Biochemist: The target is a calponin-homology (CH) domain-containing protein from Trichoplax.

Its sequence is: MADIAPGYWLSPPKTYSSRDKRDLGKEMKVLHWISAIIGRSLGDDNAPAKLRDGIALCELINQLQPGSVSSITRSRSSFGKIQNISKFLKAAELYGVNKEDLFLPSTLYDGHHMVEVINAIESLALRVSHML

The starting design, a 94-residue minibinder, is: DEELEELIERILRQVRILKAFLEAFEYDDKSLMRLIRAAARLARQFRRDRSKGDGGEEEIRELRRVQAQLRKELREALREMREKGFFRKDDDDQ

Co-folded model of the target and the binder:
């Protein structure tokens, strides 16, 4: 699959349900895990804002598997941030996360359905045990 | 040889990542944490031995045995964490 394939954006939106309600405690735990791995604090809350530029996620997966994301964009532009998120998602798939457990870049960038984002990060963490 | 060095570094990286995960999620399993620490100590010991020119097939076999034990214990712990609602907080039938 091409890295920038449009199919990443064409999936139908999920039906909104109580399952999409945010779990702030779990978001905090995920932020703490990412912080411990990348060596800098993301704080305790506001995961959508803290993860939006994709930088921390790219740093995370580079710690799990060095070289997964060769360049991380520091641009303030939406394109650069979405590019980082897309690089993370591709790297997570290559690391072994099932495509159905991943999210669309716009999900994180827009801050919608954070349950999906958190579930994907947890799925990534679980893949470490399978790589043992 | 390169195989031993790669295995040592992989185990050390994986143990660090898993330890941080369990601590962040506050999963208290003293037996698993002891195993994780012991695996790290063994890998660091073999790294020191290798820097002195020591190490070979016996060390590789021992590290792979420890890896297998880690994998088994971790899978059991992760299953328990799932059953207790640590992941995928969905109310599928609500």
């Amino acid at each position: 699959m091409a890295d920038i394939a449009p199919g990443y954006w064409l999936s139908p939106p999920k039906t909104y349900s109580s399952r999409d309600k945010r779990d702030l405690g779990k978001e905090m735990k995920v932020l703490h895990w990412i912080s411990a791995i990348i060596g800098r604090s993301l704080g305790d809350d506001n995961a959508p804002a803290k993860l939006r530029d994709g930088i921390a996620l790219c740093e995370l997966i580079n710690q799990l598997q060095p070289g997964s994301v060769s360049s991380i964009t520091r641009s303030r532009s939406s394109f650069g941030k979405i590019q980082n998120i897309s690089k993370f998602l591709k790297a997570a798939e290559l690391y072994g996360v099932n495509k159905e457990d991943l999210f669309l870049p716009s999900t994180l960038y827009d801050g919608h359905h954070m349950v999906e984002v958190i579930n994907a990060i947890e799925s990534l963490a679980l893949r470490v045990s399978h790589m043992l | 040889d390169e195989e031993l060095e790669e295995l040592i570094e992989r185990i050390l990286r994986q143990v660090r990542i898993l330890k941080a995960f369990l601590e962040a999620f506050e999963y208290d399993d003293k037996s698993l944490m002891r195993l994780i620490r012991a695996a790290a100590r063994l890998a660091r010991q073999f790294r020191r031995d290798r820097s002195k020119g020591d190490g070979g097939e016996e060390e590789i076999r021992e590290l792979r045995r420890v890896q297998a034990q880690l994998r088994k214990e971790l899978r059991e712990a992760l299953r328990e964490m799932r059953e207790k609602g640590f992941f995928r907080k969905d109310d599928d039938d609500q």

Where do they meet?

Structural biologist: At a mostly helical site, where the target's Trp33, Ile37, Leu64, Ala125, Leu126, Val128 and Leu132 offer hydrophobic surface to the binder's first and third helices. All structures and binding effects here are computed, with none measured.

Biochemist: Step 1 is R16M+A24S. In the binder's first helix, Arg16 hydrogen-bonds to target Gln63, and Ala24 rests against target His32 and Trp33. Is the pair positive, negative or null for affinity?

Structural biologist: Negative, the predictions say, so the starting design remains our baseline, the best so far. Met16 trades the hydrogen bond for contact with target Ile37, while Ser24 adds a bond to the target's Trp33 backbone. Binder Ile17 loses its hold on that tryptophan, which may explain the cost, though neither mutation is isolated.

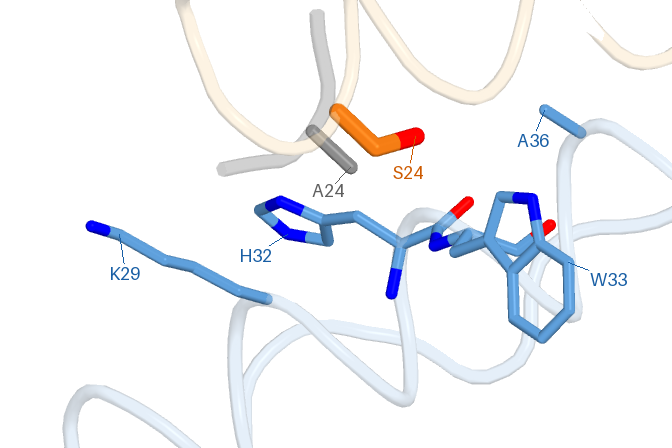
A24S near target Lys29, His32, Trp33 and Ala36, with the old side chain gray, the new one orange and target residues blue. Dashes in these pictures mark polar contacts in a single prediction; the description keeps to bonds found in a majority of the models.

Biochemist: Step 2 is L7Y+R88F. Leu7, in the first helix, has no stable contact; Arg88, in the third, makes a backbone hydrogen bond with target Glu122. Should I expect binding to change?

Structural biologist: Yes, a change for the better is predicted, and both mutations enter the baseline. Tyr7 stays uninvolved, Phe88 lies against target Asn119, and binder Phe86 gains a backbone hydrogen bond to target Lys26. The third helix may be better seated, but the credit belongs to the pair.

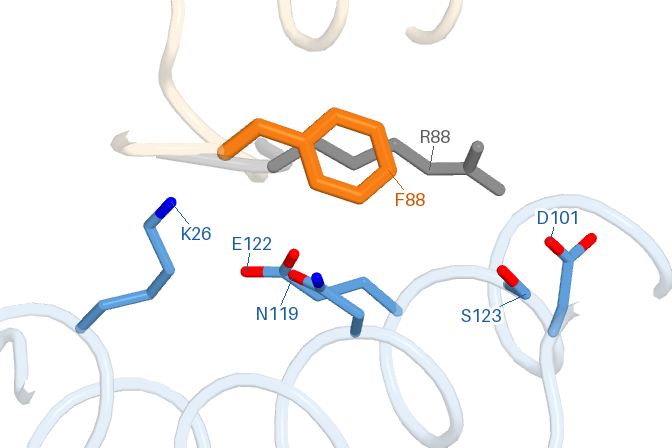
R88F beside target Lys26, Asn119 and Glu122.

Biochemist: Step 3 is D92S. Asp92, late in the third helix, grazes target Lys14. Is this predicted to improve on the baseline?

Structural biologist: No, it is roughly equal and is not kept. Ser92 finds no lasting partner, and the old contact probably matters little.

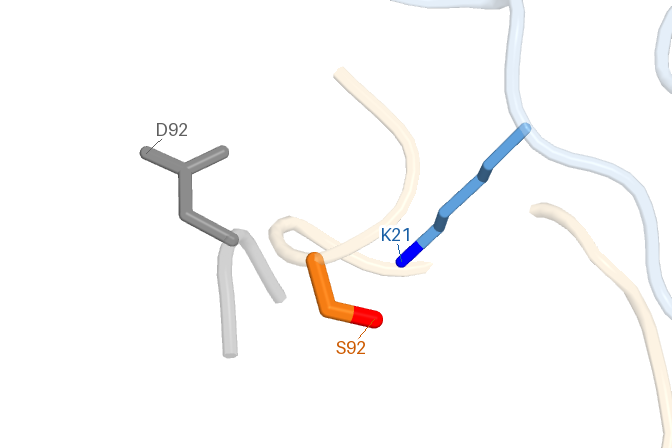
D92S near target Lys21, with the old binder overlaid on the new pose.

Biochemist: Step 4 is R71L+K89R, both in the third helix. Arg71 leans on target Leu132 and hydrogen-bonds to its backbone; Lys89 has no regular partner. Evaluate the effect on affinity.

Structural biologist: No discernible effect is computed, so the baseline stands. Leu71 contacts target Ser129 and Leu132, while Arg89 stays free. The added packing may offset the lost hydrogen bond.

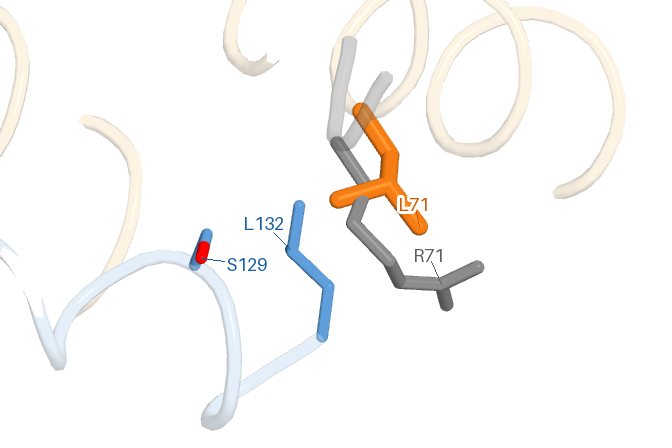
R71L beside target Ser129 and Leu132.

Biochemist: Step 5, D92G, again replaces the aspartate that brushes target Lys14. Positive, negative or null?

Structural biologist: Null, by prediction, and Asp92 stays. Gly92 makes no stable contact, so as with serine, the interface seems indifferent to losing this side chain.

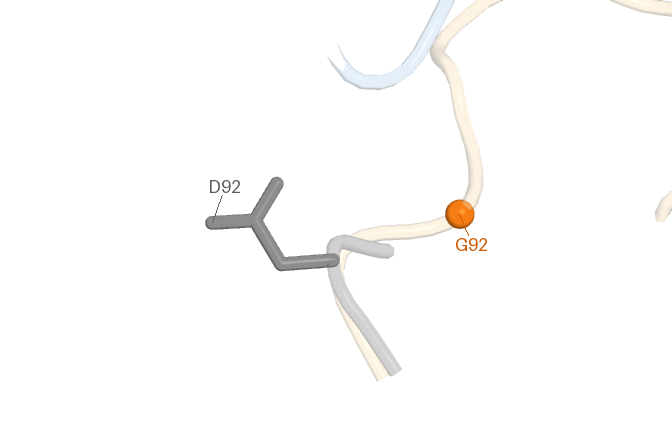
D92G, with the old binder overlaid on the new pose and no target residue close enough to draw.

Biochemist: Step 6 is I17K+L70V. Ile17, in the first helix, nestles among target Trp33, Ile37, Leu64 and Val128, with a backbone hydrogen bond to the tryptophan. Leu70, in the third, just reaches target Leu132. Does binding stay intact or change?

Structural biologist: Predicted binding becomes far worse, and both are dropped. The binder cannot be placed reliably, so its new contacts are unknown. Burying a lysine charge in a hydrophobic patch is the likely problem, although Val70 could contribute.

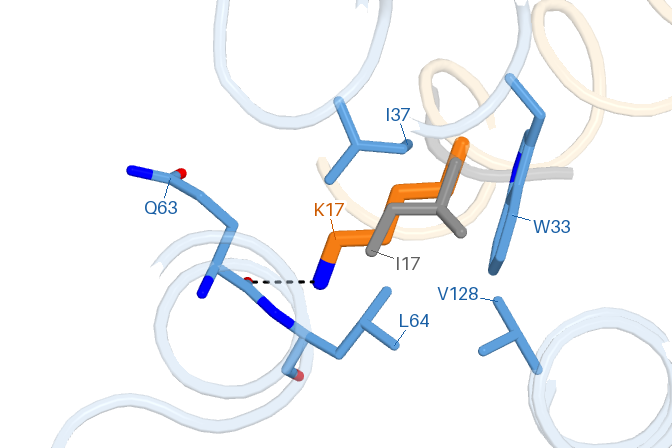
I17K with target Trp33, Ile37, Leu64 and Val128.

Biochemist: Step 7 is Q14R. Gln14, in the first helix, lies against target Met131 and Leu132. Is the variant an improvement?

Structural biologist: Yes, a predicted improvement, and it becomes the baseline. Arg14 keeps both contacts, reaches target Val128 and hydrogen-bonds to the Met131 backbone. Its long aliphatic stem probably covers the hydrophobic surface while its tip donates the bond.

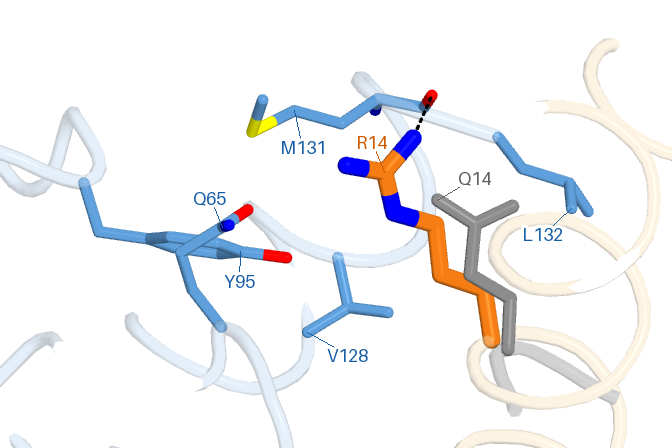
Q14R beside target Val128, Met131 and Leu132.

Biochemist: Step 8 is D90S, at a third-helix position with no lasting target contact. What is the effect on affinity?

Structural biologist: None is apparent in the predictions, so Asp90 stays. Ser90 is equally unengaged, which presumably explains it.

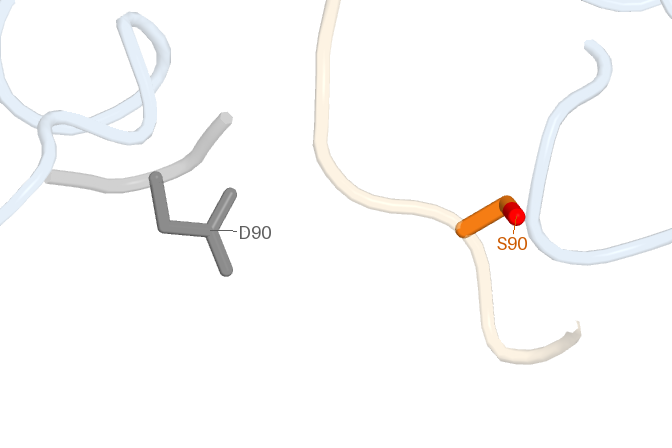
D90S, with the old binder overlaid on the new pose and no target residue within drawing range.

Biochemist: Step 9 is D54E+L74W. Asp54 sits in a loop without a target partner; Leu74, in the third helix, skims target Ser129 and Leu132. How do you rate the pair?

Structural biologist: Negative for predicted affinity, and neither is kept. Glu54 remains free and Trp74 presses on target Ser129, while binder Leu18 loses that serine and binder Arg75 loses target His130. The bulky ring may crowd its neighbours.

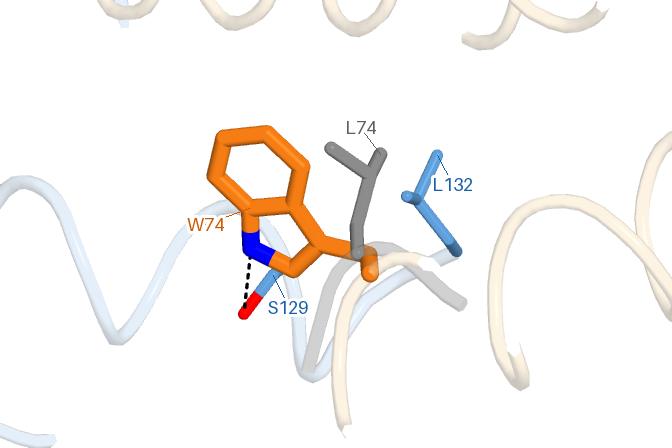
L74W beside target Ser129 and Leu132.

Biochemist: Step 10 is L74W+K89A, replacing the same lightly engaged leucine and the unpartnered Lys89. Should I expect binding to hold or change?

Structural biologist: Expect a change for the worse; the baseline stands. Trp74 now hydrogen-bonds to target Ser129 and Ala89 grazes target Lys26, but binder Arg75 again loses target His130. Two setbacks sharing one mutation suggest that tryptophan is too large here.

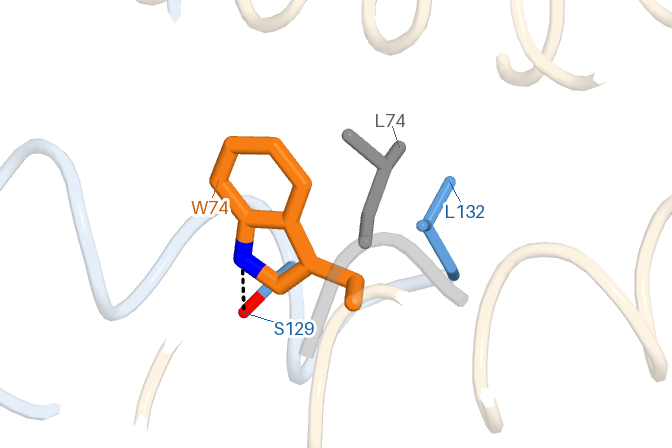
L74W with target Ser129 and Leu132.

Biochemist: Step 11 is V15E. Val15, in the first helix, only brushes target Leu132. Does this improve on the baseline?

Structural biologist: No, it is predicted to be far worse, so Val15 stays. Glu15 holds no stable contact, and binder Arg14, Leu18 and Leu70 lose target Val128, Ser129 and Leu132, respectively. A charge beside this hydrophobic cluster may disturb the surrounding packing.

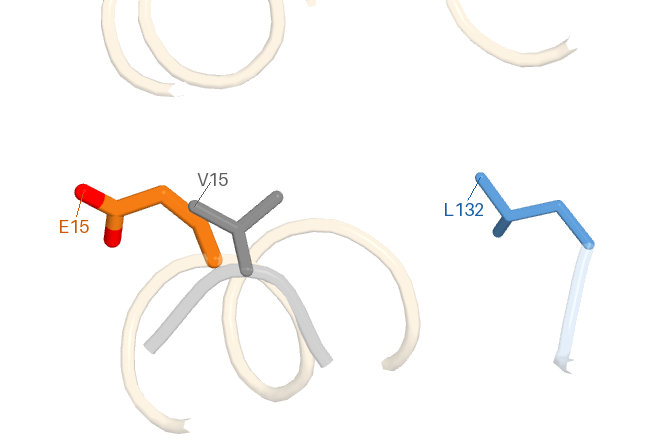
V15E near target Leu132.

Biochemist: Step 12 is R14E+F21S, both in the first helix. Arg14 spans target Val128, Met131 and Leu132, and Phe21 sits against target Trp33 and Ala125. Evaluate the effect on affinity.

Structural biologist: Computed affinity falls sharply, and the pair is discarded. The binder shifts, Glu14 retains only target Leu132, and although Ser21 hydrogen-bonds to target Trp33, binder Ile17 loses that residue. Lost hydrophobic coverage is a plausible cause, with each mutation's share unknown.

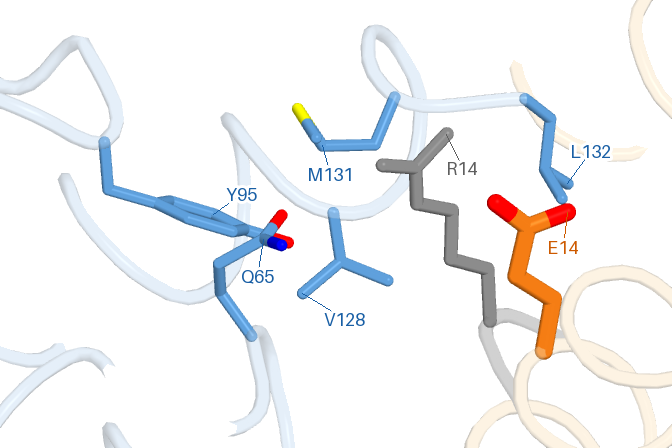
R14E beside target Val128, Met131 and Leu132.

Biochemist: Step 13 is E26N+F87R. Glu26, in a loop, grazes target Lys29; Phe87, in the third helix, rests on target Glu122. Positive, negative or null?

Structural biologist: Positive, by prediction, and both join the baseline. Asn26 and Arg87 only skim target Lys29 and Lys26, respectively, which explains little. The benefit may be indirect: binder Arg75 gains a hydrogen bond to target His130, and binder Leu78 reaches target Ala125.

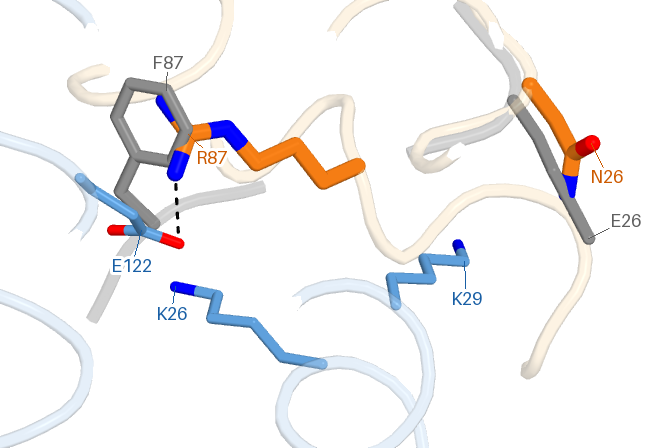
E26N+F87R near target Lys26, Lys29 and Glu122, with the old binder overlaid on the new pose.

Biochemist: Step 14 is L78F+F86E, both in the third helix. Leu78 contacts target Ala125 and Leu126, while Phe86 now has no consistent partner. Should binding stay as it is?

Structural biologist: It is predicted to strengthen, making this the baseline. Phe78 keeps both contacts and adds target Ser129; Glu86 is free, and binder Arg75 loses target Ser129 and His130. The broader ring probably covers this surface better, though its effect is not isolated.

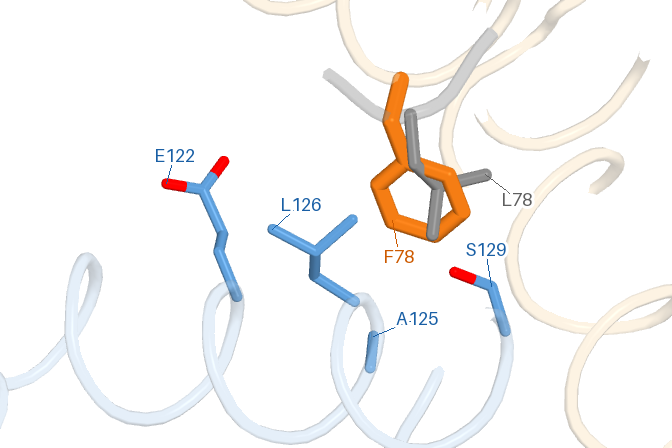
L78F beside target Glu122, Ala125, Leu126 and Ser129.

Biochemist: Step 15 is N26E+D90S. Asn26 lightly touches target Lys29, and Asp90 is unengaged. Is an improvement predicted?

Structural biologist: No, it is about level, and neither is adopted. Glu26 brushes the same lysine and Ser90 stays free. That contact seems too marginal for charge to matter.

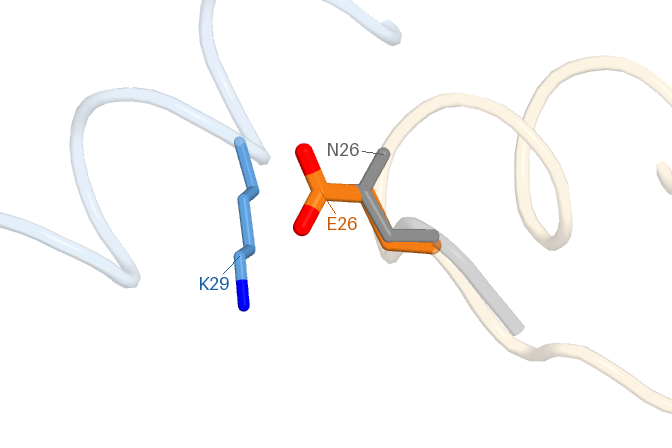
N26E near target Lys29.

Biochemist: Step 16 is R87F+D90S. Neither old residue holds a target contact in this baseline. How does affinity respond?

Structural biologist: Modelled affinity is essentially unchanged, so the baseline stays. Ser90 is free, but Phe87 meets target Glu122 and Leu126, and binder Phe88 engages target Asn119 and Glu122, while binder Phe25 loses target Lys26. The contacts do not readily explain the tie.

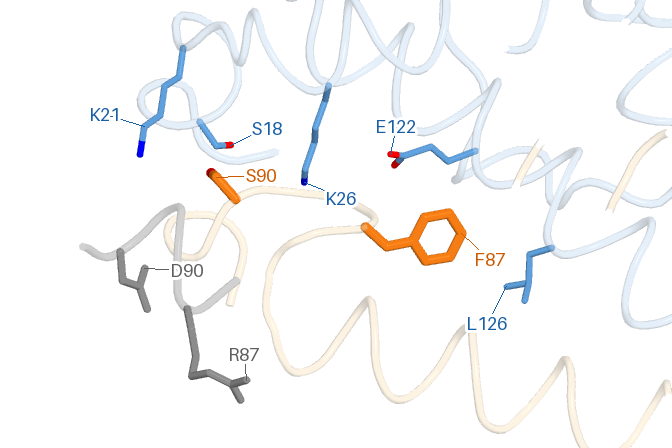
R87F+D90S near target Lys26, Glu122 and Leu126, with the old binder overlaid on the new pose.

Biochemist: Step 17 is D49T+D90S. Asp49, in the second helix, lacks a target partner, as does Asp90. What is your rating?

Structural biologist: Null is the prediction, and both aspartates remain. Neither replacement engages the target, so the interface probably feels little.

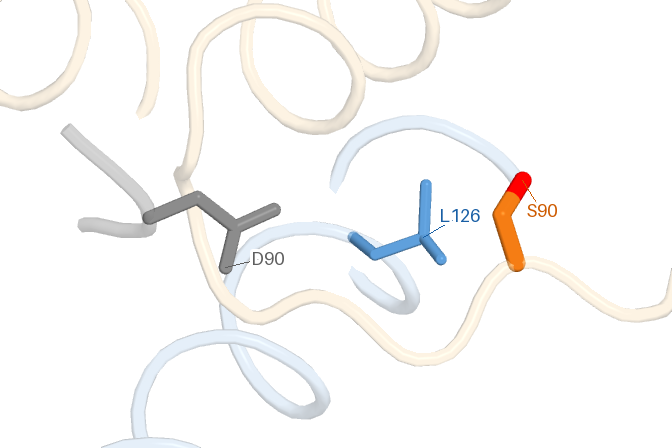
D90S with target Leu126, the old binder overlaid on the new pose.

Biochemist: Step 18 is F78L+G85F, both in the third helix. Phe78 covers target Ala125, Leu126 and Ser129; Gly85 has no stable contact. Should I expect binding to change?

Structural biologist: Yes, it is predicted to be much worse, and both are dropped. Leu78 retains only target Leu126, and Phe85 skims target Asn119 and Glu122. This fits a preference for Phe78, but bulk replacing glycine may also hurt.

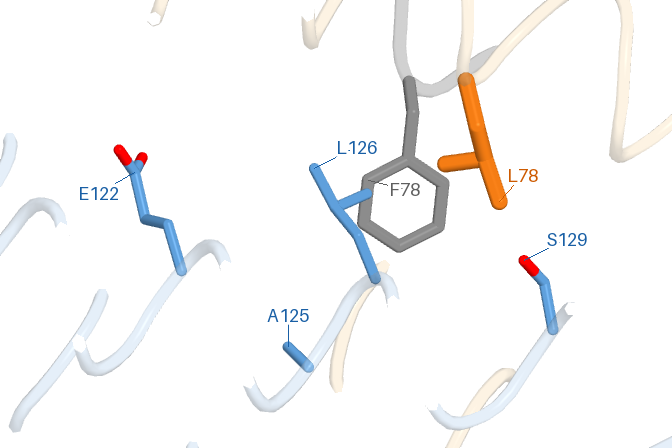
F78L beside target Glu122, Ala125, Leu126 and Ser129.

Biochemist: Which design is best overall?

Structural biologist: The one from step 14, carrying L7Y+Q14R+E26N+L78F+F86E+F87R+R88F. It is predicted to bind far better than the start, with a confidently modelled interface.

Its sequence is: DEELEEYIERILRRVRILKAFLEAFNYDDKSLMRLIRAAARLARQFRRDRSKGDGGEEEIRELRRVQAQLRKELREAFREMREKGERFKDDDDQ

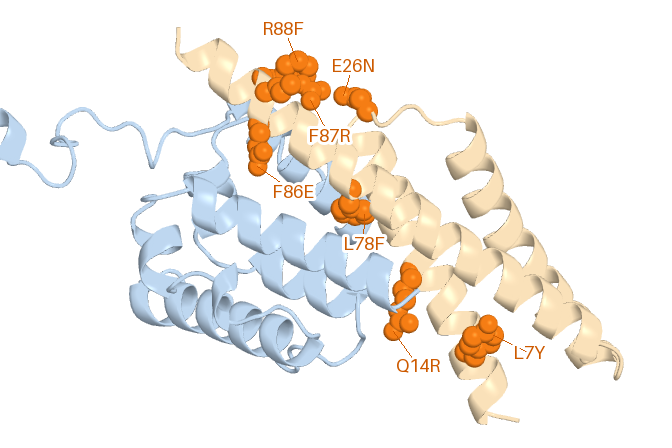
The whole final complex, with the target pale blue, the binder pale orange and side chains that differ from the start as orange spheres.

Biochemist: What does this target want from a binder?

Structural biologist: The predictions favor a hydrophobic face edged with arginines. On the first helix, Ile17 fits among target Trp33, Ile37, Leu64 and Val128, Phe21 covers target Trp33 and Ala125, and binder Leu18, Ala24 and Phe25 extend the surface. Binder Arg14, the one gain traced to a single mutation, combines packing with a bond to the target's Met131 backbone, while binder Arg16 bonds to target Gln63.

On the third helix, they favor a modest side chain like Leu74 beside target Ser129, and probably an aromatic Phe78 over target Ala125 and Leu126. Binder position 71 accepts arginine or leucine, and the substitutions at 49, 90 and 92 make little difference.

They argue against glutamate at binder position 15. From paired mutations, they also warn against lysine at 17, tryptophan at 74, giving up Arg14, Arg16 or Phe21, and possibly bulk at 85. Above all, they favor preserving the packing around target Trp33 and Val128.